Substitutions in a minibinder designed against UPF0122 protein HMPREF0389_00817

The target was UPF0122 protein HMPREF0389_00817 from Filifactor, or possibly one domain of it.

Target sequence: MDLEKFVEIELLFSLYQQLLTEKQRQVMEYYYQEDYSLSEISDLLGISRQAVHDNIKRTEIQLFEYESKLRLSDKLSKTEELERNINQLEEFLKHDTVSLRTKKLVETIKSQCKELLE

Starting binder sequence: MEERRREKIERAERLQKEYLKIIRKLLEEFIEAAKSGGSLEELERIASAIYRYAKAEIRAEREVLSE

Here is the predicted structure of the unmutated complex.
Amino acid sequence: MDLEKFVEIELLFSLYQQLLTEKQRQVMEYYYQEDYSLSEISDLLGISRQAVHDNIKRTEIQLFEYESKLRLSDKLSKTEELERNINQLEEFLKHDTVSLRTKKLVETIKSQCKELLE
Amino acid sequence: MEERRREKIERAERLQKEYLKIIRKLLEEFIEAAKSGGSLEELERIASAIYRYAKAEIRAEREVLSE
Repeated sequence: MDLEKFVEIELLFSLYQQLLTEKQRQVMEYYYQEDYSLSEISDLLGISRQAVHDNIKRTEIQLFEYESKLRLSDKLSKTEELERNINQLEEFLKHDTVSLRTKKLVETIKSQCKELLE
Repeated sequence: MEERRREKIERAERLQKEYLKIIRKLLEEFIEAAKSGGSLEELERIASAIYRYAKAEIRAEREVLSE
């Protein structure tokens, strides 16, 4: 598993964990937050390595399904980008003039707002 | 338990739809202000409102999921 996918799943877990069973949360905490191996989790929970692996894979699928419905991760990312550009627009207000950079920033903010509606 | 989970998701989806109506109206105002030469201050205020409603929507959904 590459680092980008690991980080993505960890973020989805933090957003959607209240929709998981307690057993699913426990396994995901060990694996993604505490960095336990499948063998270590197997020993801790008294179940086979295969059962641990299957639990993780099923939970990952469920996390992506929740994100497809609610898009919390996507919306959070887009609002953070929008905030940064609004802060930059606020900085331009201090100069009380309209520049080419200001006009480009306004068009960028418009595009970001449209993406929130999609 | 599955029914409770389904109800949370449905409530979050309804909140999303209501907030998106507000954000859509604000975006129309932003576009009109930009076209009509509205002041930079007016543009910043409308964009900030869009941001605040978008954050409020996310927070409201997360609160529902945590119940």

All structures and binding outcomes described here were predicted computationally, and none was measured.

Round 1. The starting design, as the first incumbent, received tyrosine in place of Leu65, a second-helix residue that lay against target Tyr16, Leu19 and Leu70. The variant was far inferior by the score. No reliable bound arrangement emerged, possibly because a hydrophobic site suited to leucine could not take a longer, rigid ring with a polar tip.

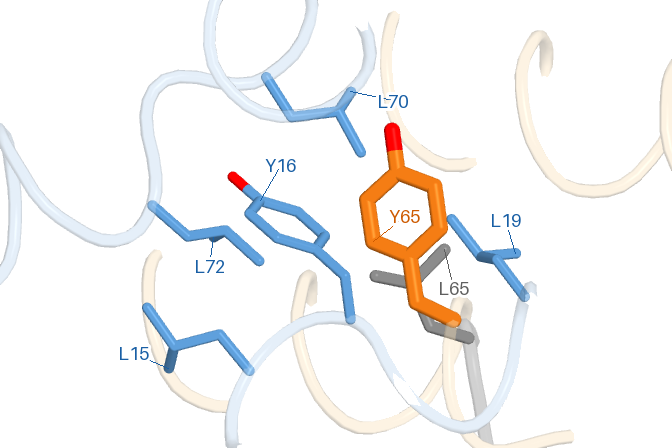
Tyrosine in place of Leu65, overlaid on the incumbent's pose near target Tyr16, Leu19 and Leu70, with the old side chain gray, the new one orange and target residues blue. These views use one predicted model apiece and draw its polar contacts as dashes; only those that persist from model to model count as bonds in the text.

Round 2. Lysine was put in place of Glu13, which sat in the binder's first helix and only grazed target Lys69 and Leu70. This was predicted to diminish binding greatly. The model could not place the variant with confidence. So slight a contact hardly explained the result, although reversing the charge beside target Lys69 may have introduced repulsion.

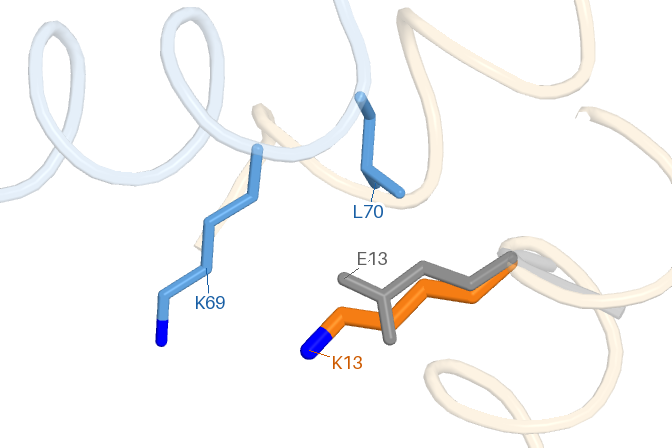
Lysine in place of Glu13, overlaid on the incumbent's pose beside target Lys69 and Leu70.

Round 3. The substitution was tyrosine in place of Glu57, a second-helix residue that formed a salt bridge with target Lys75. By the model, the variant was much less likely to bind. Its position on the target was uncertain. Tyrosine cannot supply the negative charge for that bridge, and its bulk may have added to the cost.

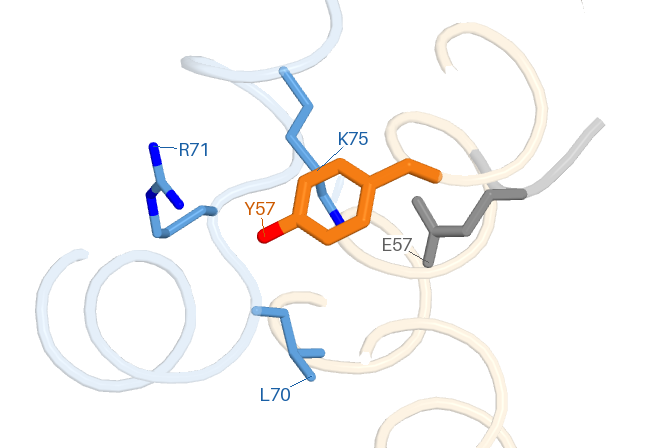
Tyrosine in place of Glu57, overlaid on the incumbent's pose near target Leu70, Arg71 and Lys75.

Round 4. Methionine was tried in place of Ile23, in the first helix, which touched Leu117 near the target's C-terminus. The variant was predicted to bind far better and became the incumbent. Met23 touched the same leucine, while binder Leu27 gained a contact with it and binder Glu44 with target Glu90. A flexible, unbranched side chain may have let the helix settle more comfortably, but these modest changes did not fully explain the gain.

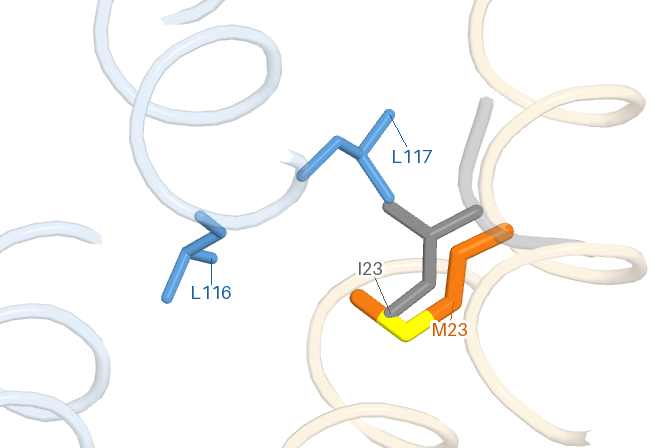
Methionine in place of Ile23, with target Leu116 and Leu117.

Round 5. The second helix received arginine in place of Glu44 and leucine in place of Arg62. Glu44 lay against target Leu89, Glu90 and Leu93, close to the like charge of Glu90, and Arg62 rested on target Leu15. Predicted binding was essentially unchanged, and the incumbent stayed. Both new residues kept the same partners, while contacts elsewhere shifted, including losses at target Thr102 and Val106. Removing the apparent repulsion brought no net benefit in this pairing.

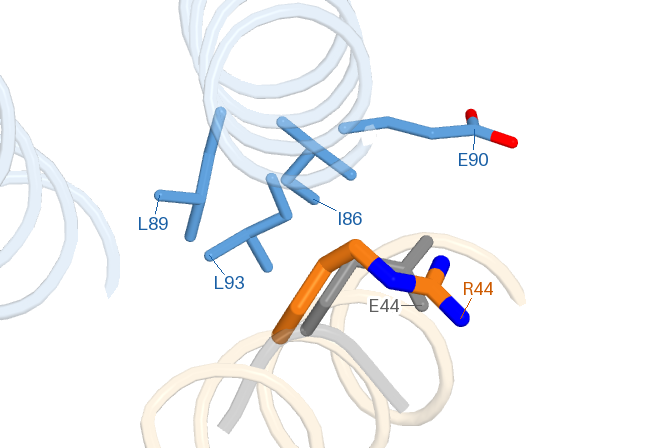
Arginine in place of Glu44, with target Ile86, Leu89, Glu90 and Leu93.

Round 6. This round combined aspartate in place of Glu44, beside target Leu89, Glu90 and Leu93, with phenylalanine in place of Tyr51. That second-helix tyrosine contacted target Thr79, Glu83 and Ile86 and hydrogen-bonded to Glu83. The pair was inferior by the score. Asp44 remained near the like charge but no longer reached Leu89, and Phe51 kept the packing without the hydrogen bond. Either loss could have been responsible.

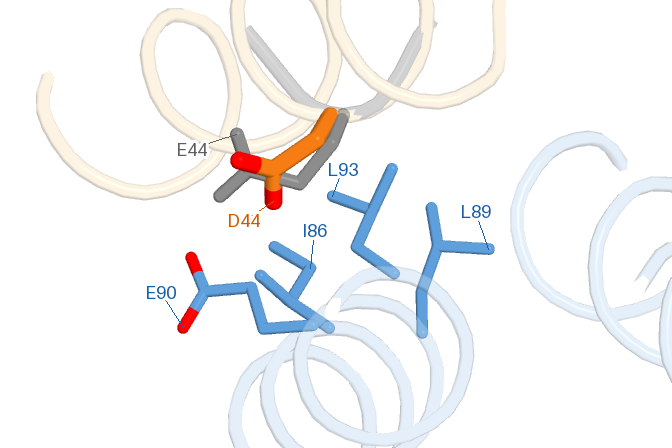
Aspartate in place of Glu44, with target Ile86, Leu89, Glu90 and Leu93.

Round 7. Proline was introduced in place of Leu40, which touched target Leu93 and Thr102, together with lysine in place of Ile58, which touched target Lys75 and Leu76. The model rated binding much less likely. It found no dependable complex. Proline may have distorted the start of the second helix, and lysine may have been repelled by target Lys75, but the two effects could not be separated.

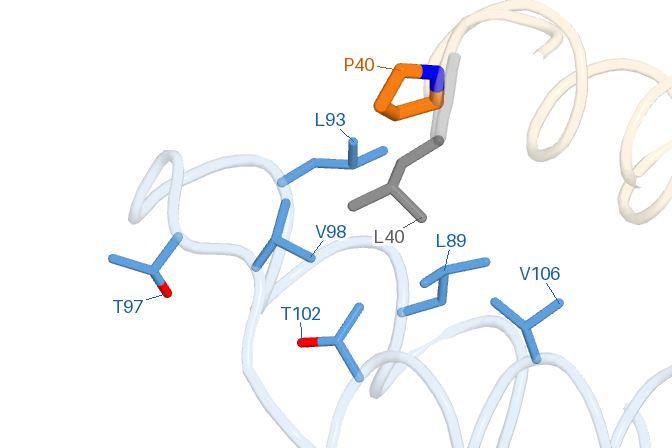
Proline in place of Leu40, overlaid on the incumbent's pose near target Leu93, Val98, Thr102 and Val106.

Round 8. The substitutions were histidine in place of Arg5 and glutamate in place of Ile58. Arg5, early in the first helix, lay on target Leu19 and hydrogen-bonded to its backbone, while Ile58 covered target Lys75 and Leu76. Predicted binding was far worse. The bound arrangement was again unresolved. Histidine may have been too short for the hydrogen bond, and a charge of either sign may suit position 58 poorly, although neither was tested alone.

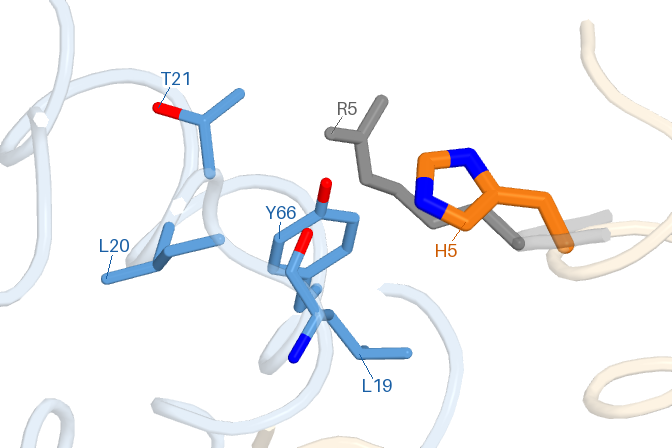
Histidine in place of Arg5, overlaid on the incumbent's pose near target Leu19, Leu20, Thr21 and Tyr66.

Round 9. Leucine was tested in place of Arg5, the residue that both packed against target Leu19 and hydrogen-bonded to its backbone. The substitution was predicted to diminish binding. Leu5 preserved the packing but had no side-chain donor, suggesting that the hydrogen bond contributed something that hydrophobic contact could not replace.

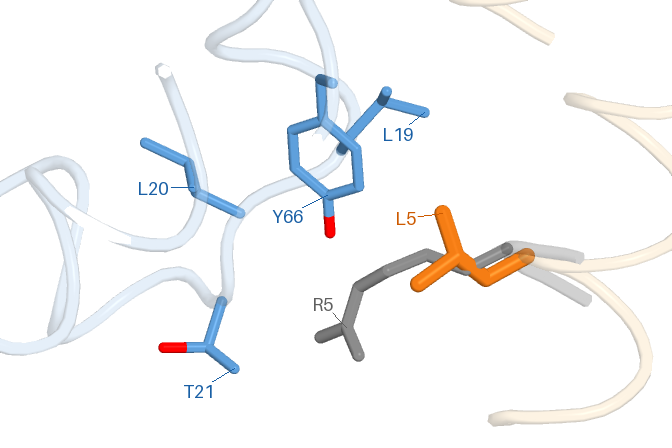
Leucine in place of Arg5, with target Leu19, Leu20, Thr21 and Tyr66.

Round 10. Histidine in place of Glu44, which met target Leu89, Glu90 and Leu93, was paired with aspartate in place of Glu57, the salt-bridge partner of target Lys75. The variant was about level with the incumbent by the score and was not kept. His44 added a contact with target Ile86, and Asp57 maintained the bridge. Alongside round 3, this suggested that charge mattered more than exact length at position 57.

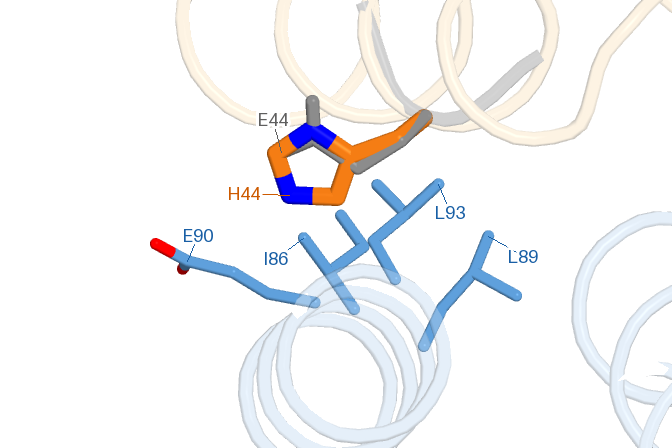
Histidine in place of Glu44, with target Ile86, Leu89, Glu90 and Leu93.

Round 11. One substitution fell in each helix: methionine in place of Leu27, which touched target Lys114 and Leu117, and isoleucine in place of Ala47, which touched target Ile86. The variant was less likely to bind, by the model. Met27 additionally reached target Lys110 and Ile47 reached target Ile109, but binder Phe30 and Ile31 lost contacts with those same residues. The new side chains may have displaced useful packing, though neither could be singled out.

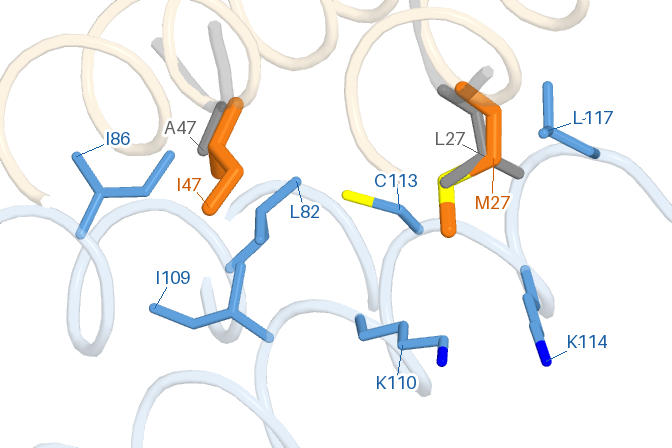
Methionine in place of Leu27 and isoleucine in place of Ala47, with target Ile86, Ile109, Lys110, Lys114 and Leu117.

Round 12. The binder received histidine in place of Lys8, a first-helix neighbor of target Leu19, and isoleucine in place of Leu40, which lay on target Leu93 and Thr102. The combination was far inferior by the score. His8 made only marginal contact with Leu19, whereas Ile40 kept both partners and added target Leu89. Weaker packing at Leu19 or an awkward fit of the branched isoleucine may have contributed, but the contacts did not account for so large a drop.

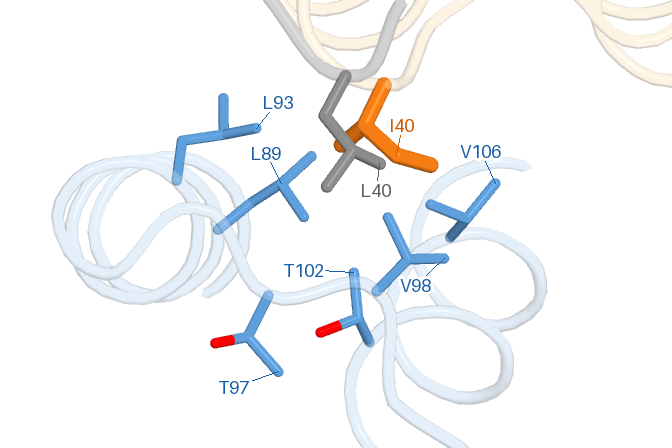
Isoleucine in place of Leu40, with target Leu89, Leu93, Thr102 and Val106.

Round 13. Alanine was put in place of Phe30, whose ring extended from the first helix onto target Val106, Ile109 and Lys110. The variant was predicted to bind much worse. Ala30 made no consistent contact with the target, and binder Ile31 and Glu44 also lost contacts. The ring had probably filled a hydrophobic space that a methyl group left empty.

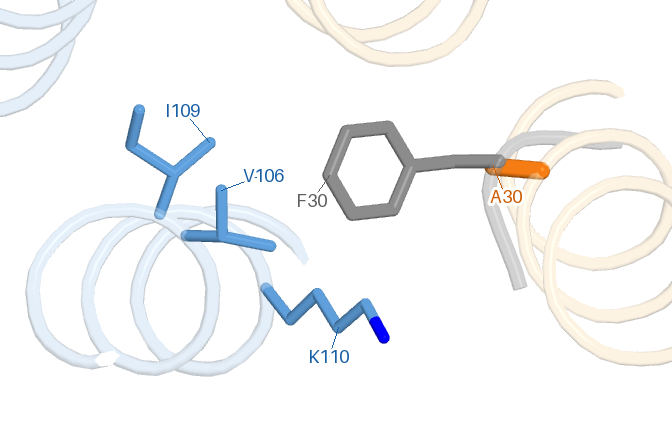
Alanine in place of Phe30, with target Val106, Ile109 and Lys110.

Round 14. The substitution was tyrosine in place of Leu40, which contacted target Leu93 and Thr102 from the start of the second helix. It was predicted to boost binding, and the variant became the incumbent. Tyr40 retained both partners and extended to target Val98 and Val106. Broader coverage of this largely nonpolar patch apparently outweighed contacts lost by binder Phe30, Ile31 and Leu43.

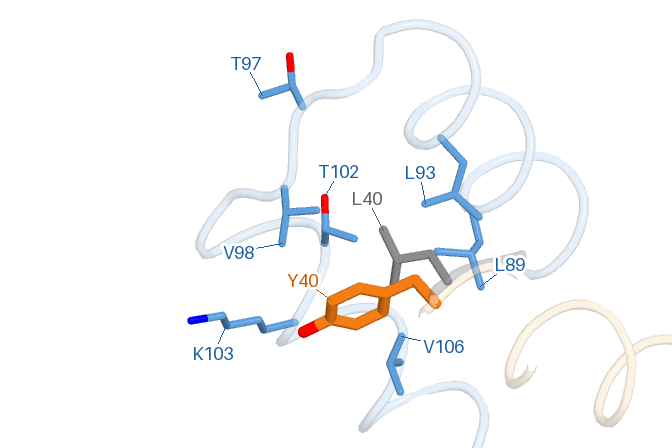
Tyrosine in place of Leu40, with target Leu93, Val98, Thr102 and Val106.

Round 15. Leucine was tried in place of Glu44, which now touched target Ile86 and Leu89 and remained near the like charge of target Glu90. The model found binding about equally likely, so the incumbent was retained. Leu44 contacted target Leu89, Glu90 and Leu93. The neighboring negative charges had apparently cost little, perhaps because they were partly exposed to solvent.

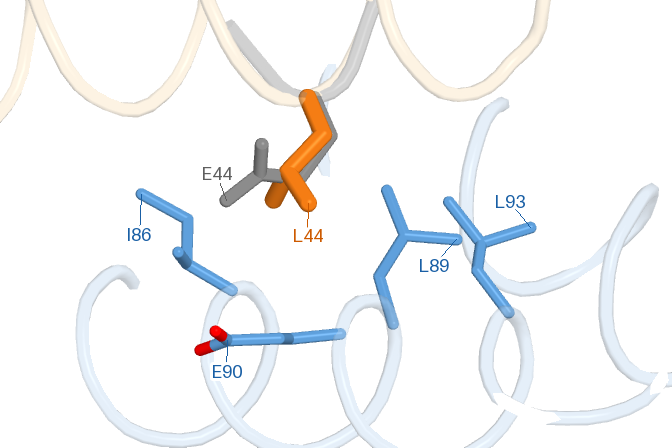
Leucine in place of Glu44, with target Ile86, Leu89, Glu90 and Leu93.

Round 16. Tryptophan was introduced in place of Ala47, the small second-helix residue facing target Ile86. Binding was predicted to diminish sharply. No credible placement on the target was obtained. The indole ring was probably too large for the space, a reading consistent with the poorer result of the Ile47-containing pair in round 11.

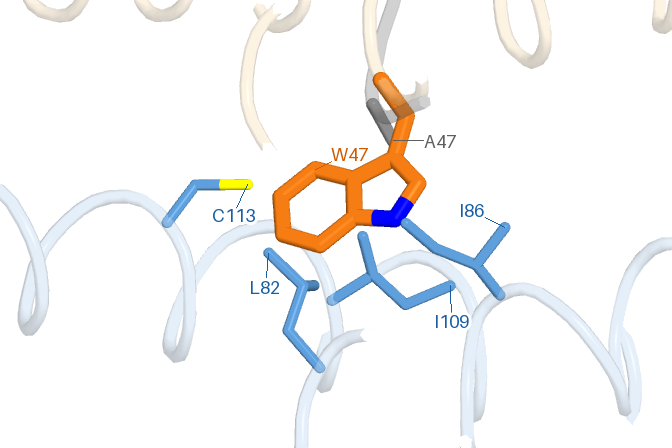
Tryptophan in place of Ala47, overlaid on the incumbent's pose near target Leu82, Ile86, Ile109 and Cys113.

Round 17. Isoleucine in place of Met23, which touched target Leu117, was combined with leucine in place of Tyr51, which contacted target Thr79, Leu82, Glu83 and Ile86 and hydrogen-bonded to Glu83. The variant was superior by the score and became the incumbent. Ile23, the original residue, still met Leu117, although binder Arg24 lost a hydrogen bond to that leucine's backbone and binder Leu27 traded it for target Cys113. Leu51 kept all four partners without the hydrogen bond, and binder Lys55 formed a salt bridge with Glu83, which may have compensated. Neither substitution was isolated in this background, so the gain belonged to the pair.

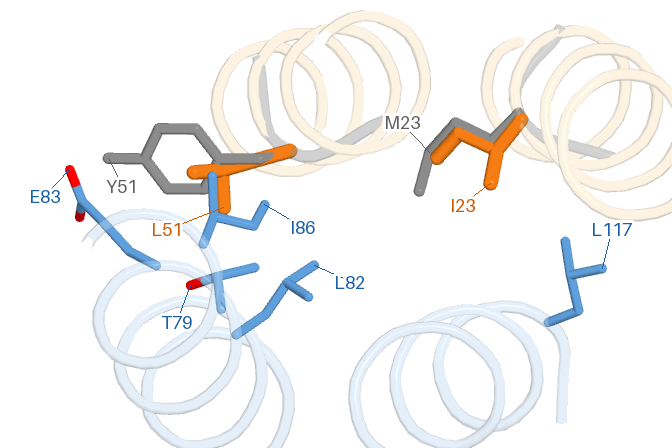
Leucine in place of Tyr51 and isoleucine in place of Met23, with target Thr79, Leu82, Glu83, Ile86 and Leu117.

Round 18. The new incumbent received leucine in place of Glu44, which lay on target Leu89 near the like charge of target Glu90. Predicted binding scarcely changed, and glutamate was retained. Leu44 added contacts with Glu90 and target Leu93, but, as in round 15, packing there seemed to contribute little.

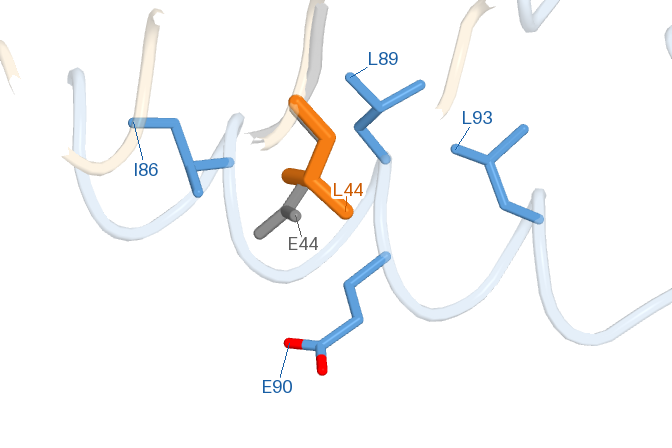
Leucine in place of Glu44, with target Ile86, Leu89, Glu90 and Leu93.

The best design overall was that of round 17, which differed from the start only by Tyr40 and Leu51. It was predicted to bind far better than the starting design, with a confidently modelled interface.

Final binder sequence: MEERRREKIERAERLQKEYLKIIRKLLEEFIEAAKSGGSYEELERIASAILRYAKAEIRAEREVLSE

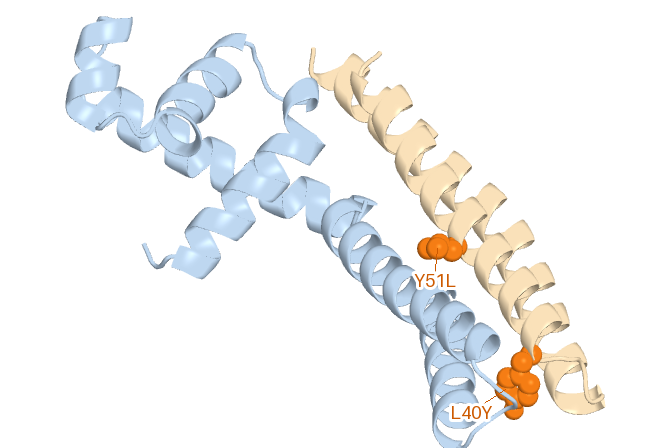
The whole final complex, with the target pale blue, the binder pale orange and the side chains that differ from the start shown as orange spheres.

For this target, the predictions favored two helices presenting closely fitted hydrophobic side chains. At one end, they favored aromatic rings at binder positions 30 and 40: phenylalanine against target Val106 and Lys110, and tyrosine across target Leu93, Val98, Thr102, Lys103 and Val106. In the middle, the best design had a small Ala47 facing target Ile86, Leu51 on target Thr79, Leu82, Glu83 and Ile86, and Ile58 on target Lys75 and Leu76. At the other end, leucine was preferred to tyrosine at position 65, against target Tyr16, Leu19 and Leu70. Position 23 offered a hydrophobic side chain to target Leu117, and both methionine and isoleucine appeared in improved designs.

The favored polar features were arginine at binder position 5 for the backbone of target Leu19, an acid at position 57 for target Lys75, and glutamate rather than lysine at position 13 near target Lys69. The best design also paired binder Glu61 with target Lys75 and binder Lys55 with target Glu83, though neither position was varied. Binder position 44 tolerated several side chains without predicted gain. The predictions argued against a small residue at 30, large rings at 47 or 65, and loss of the charge at 57 or the hydrogen-bond donor at 5. On the weaker evidence of paired substitutions, they also disfavored proline or isoleucine at 40 and either charge at 58.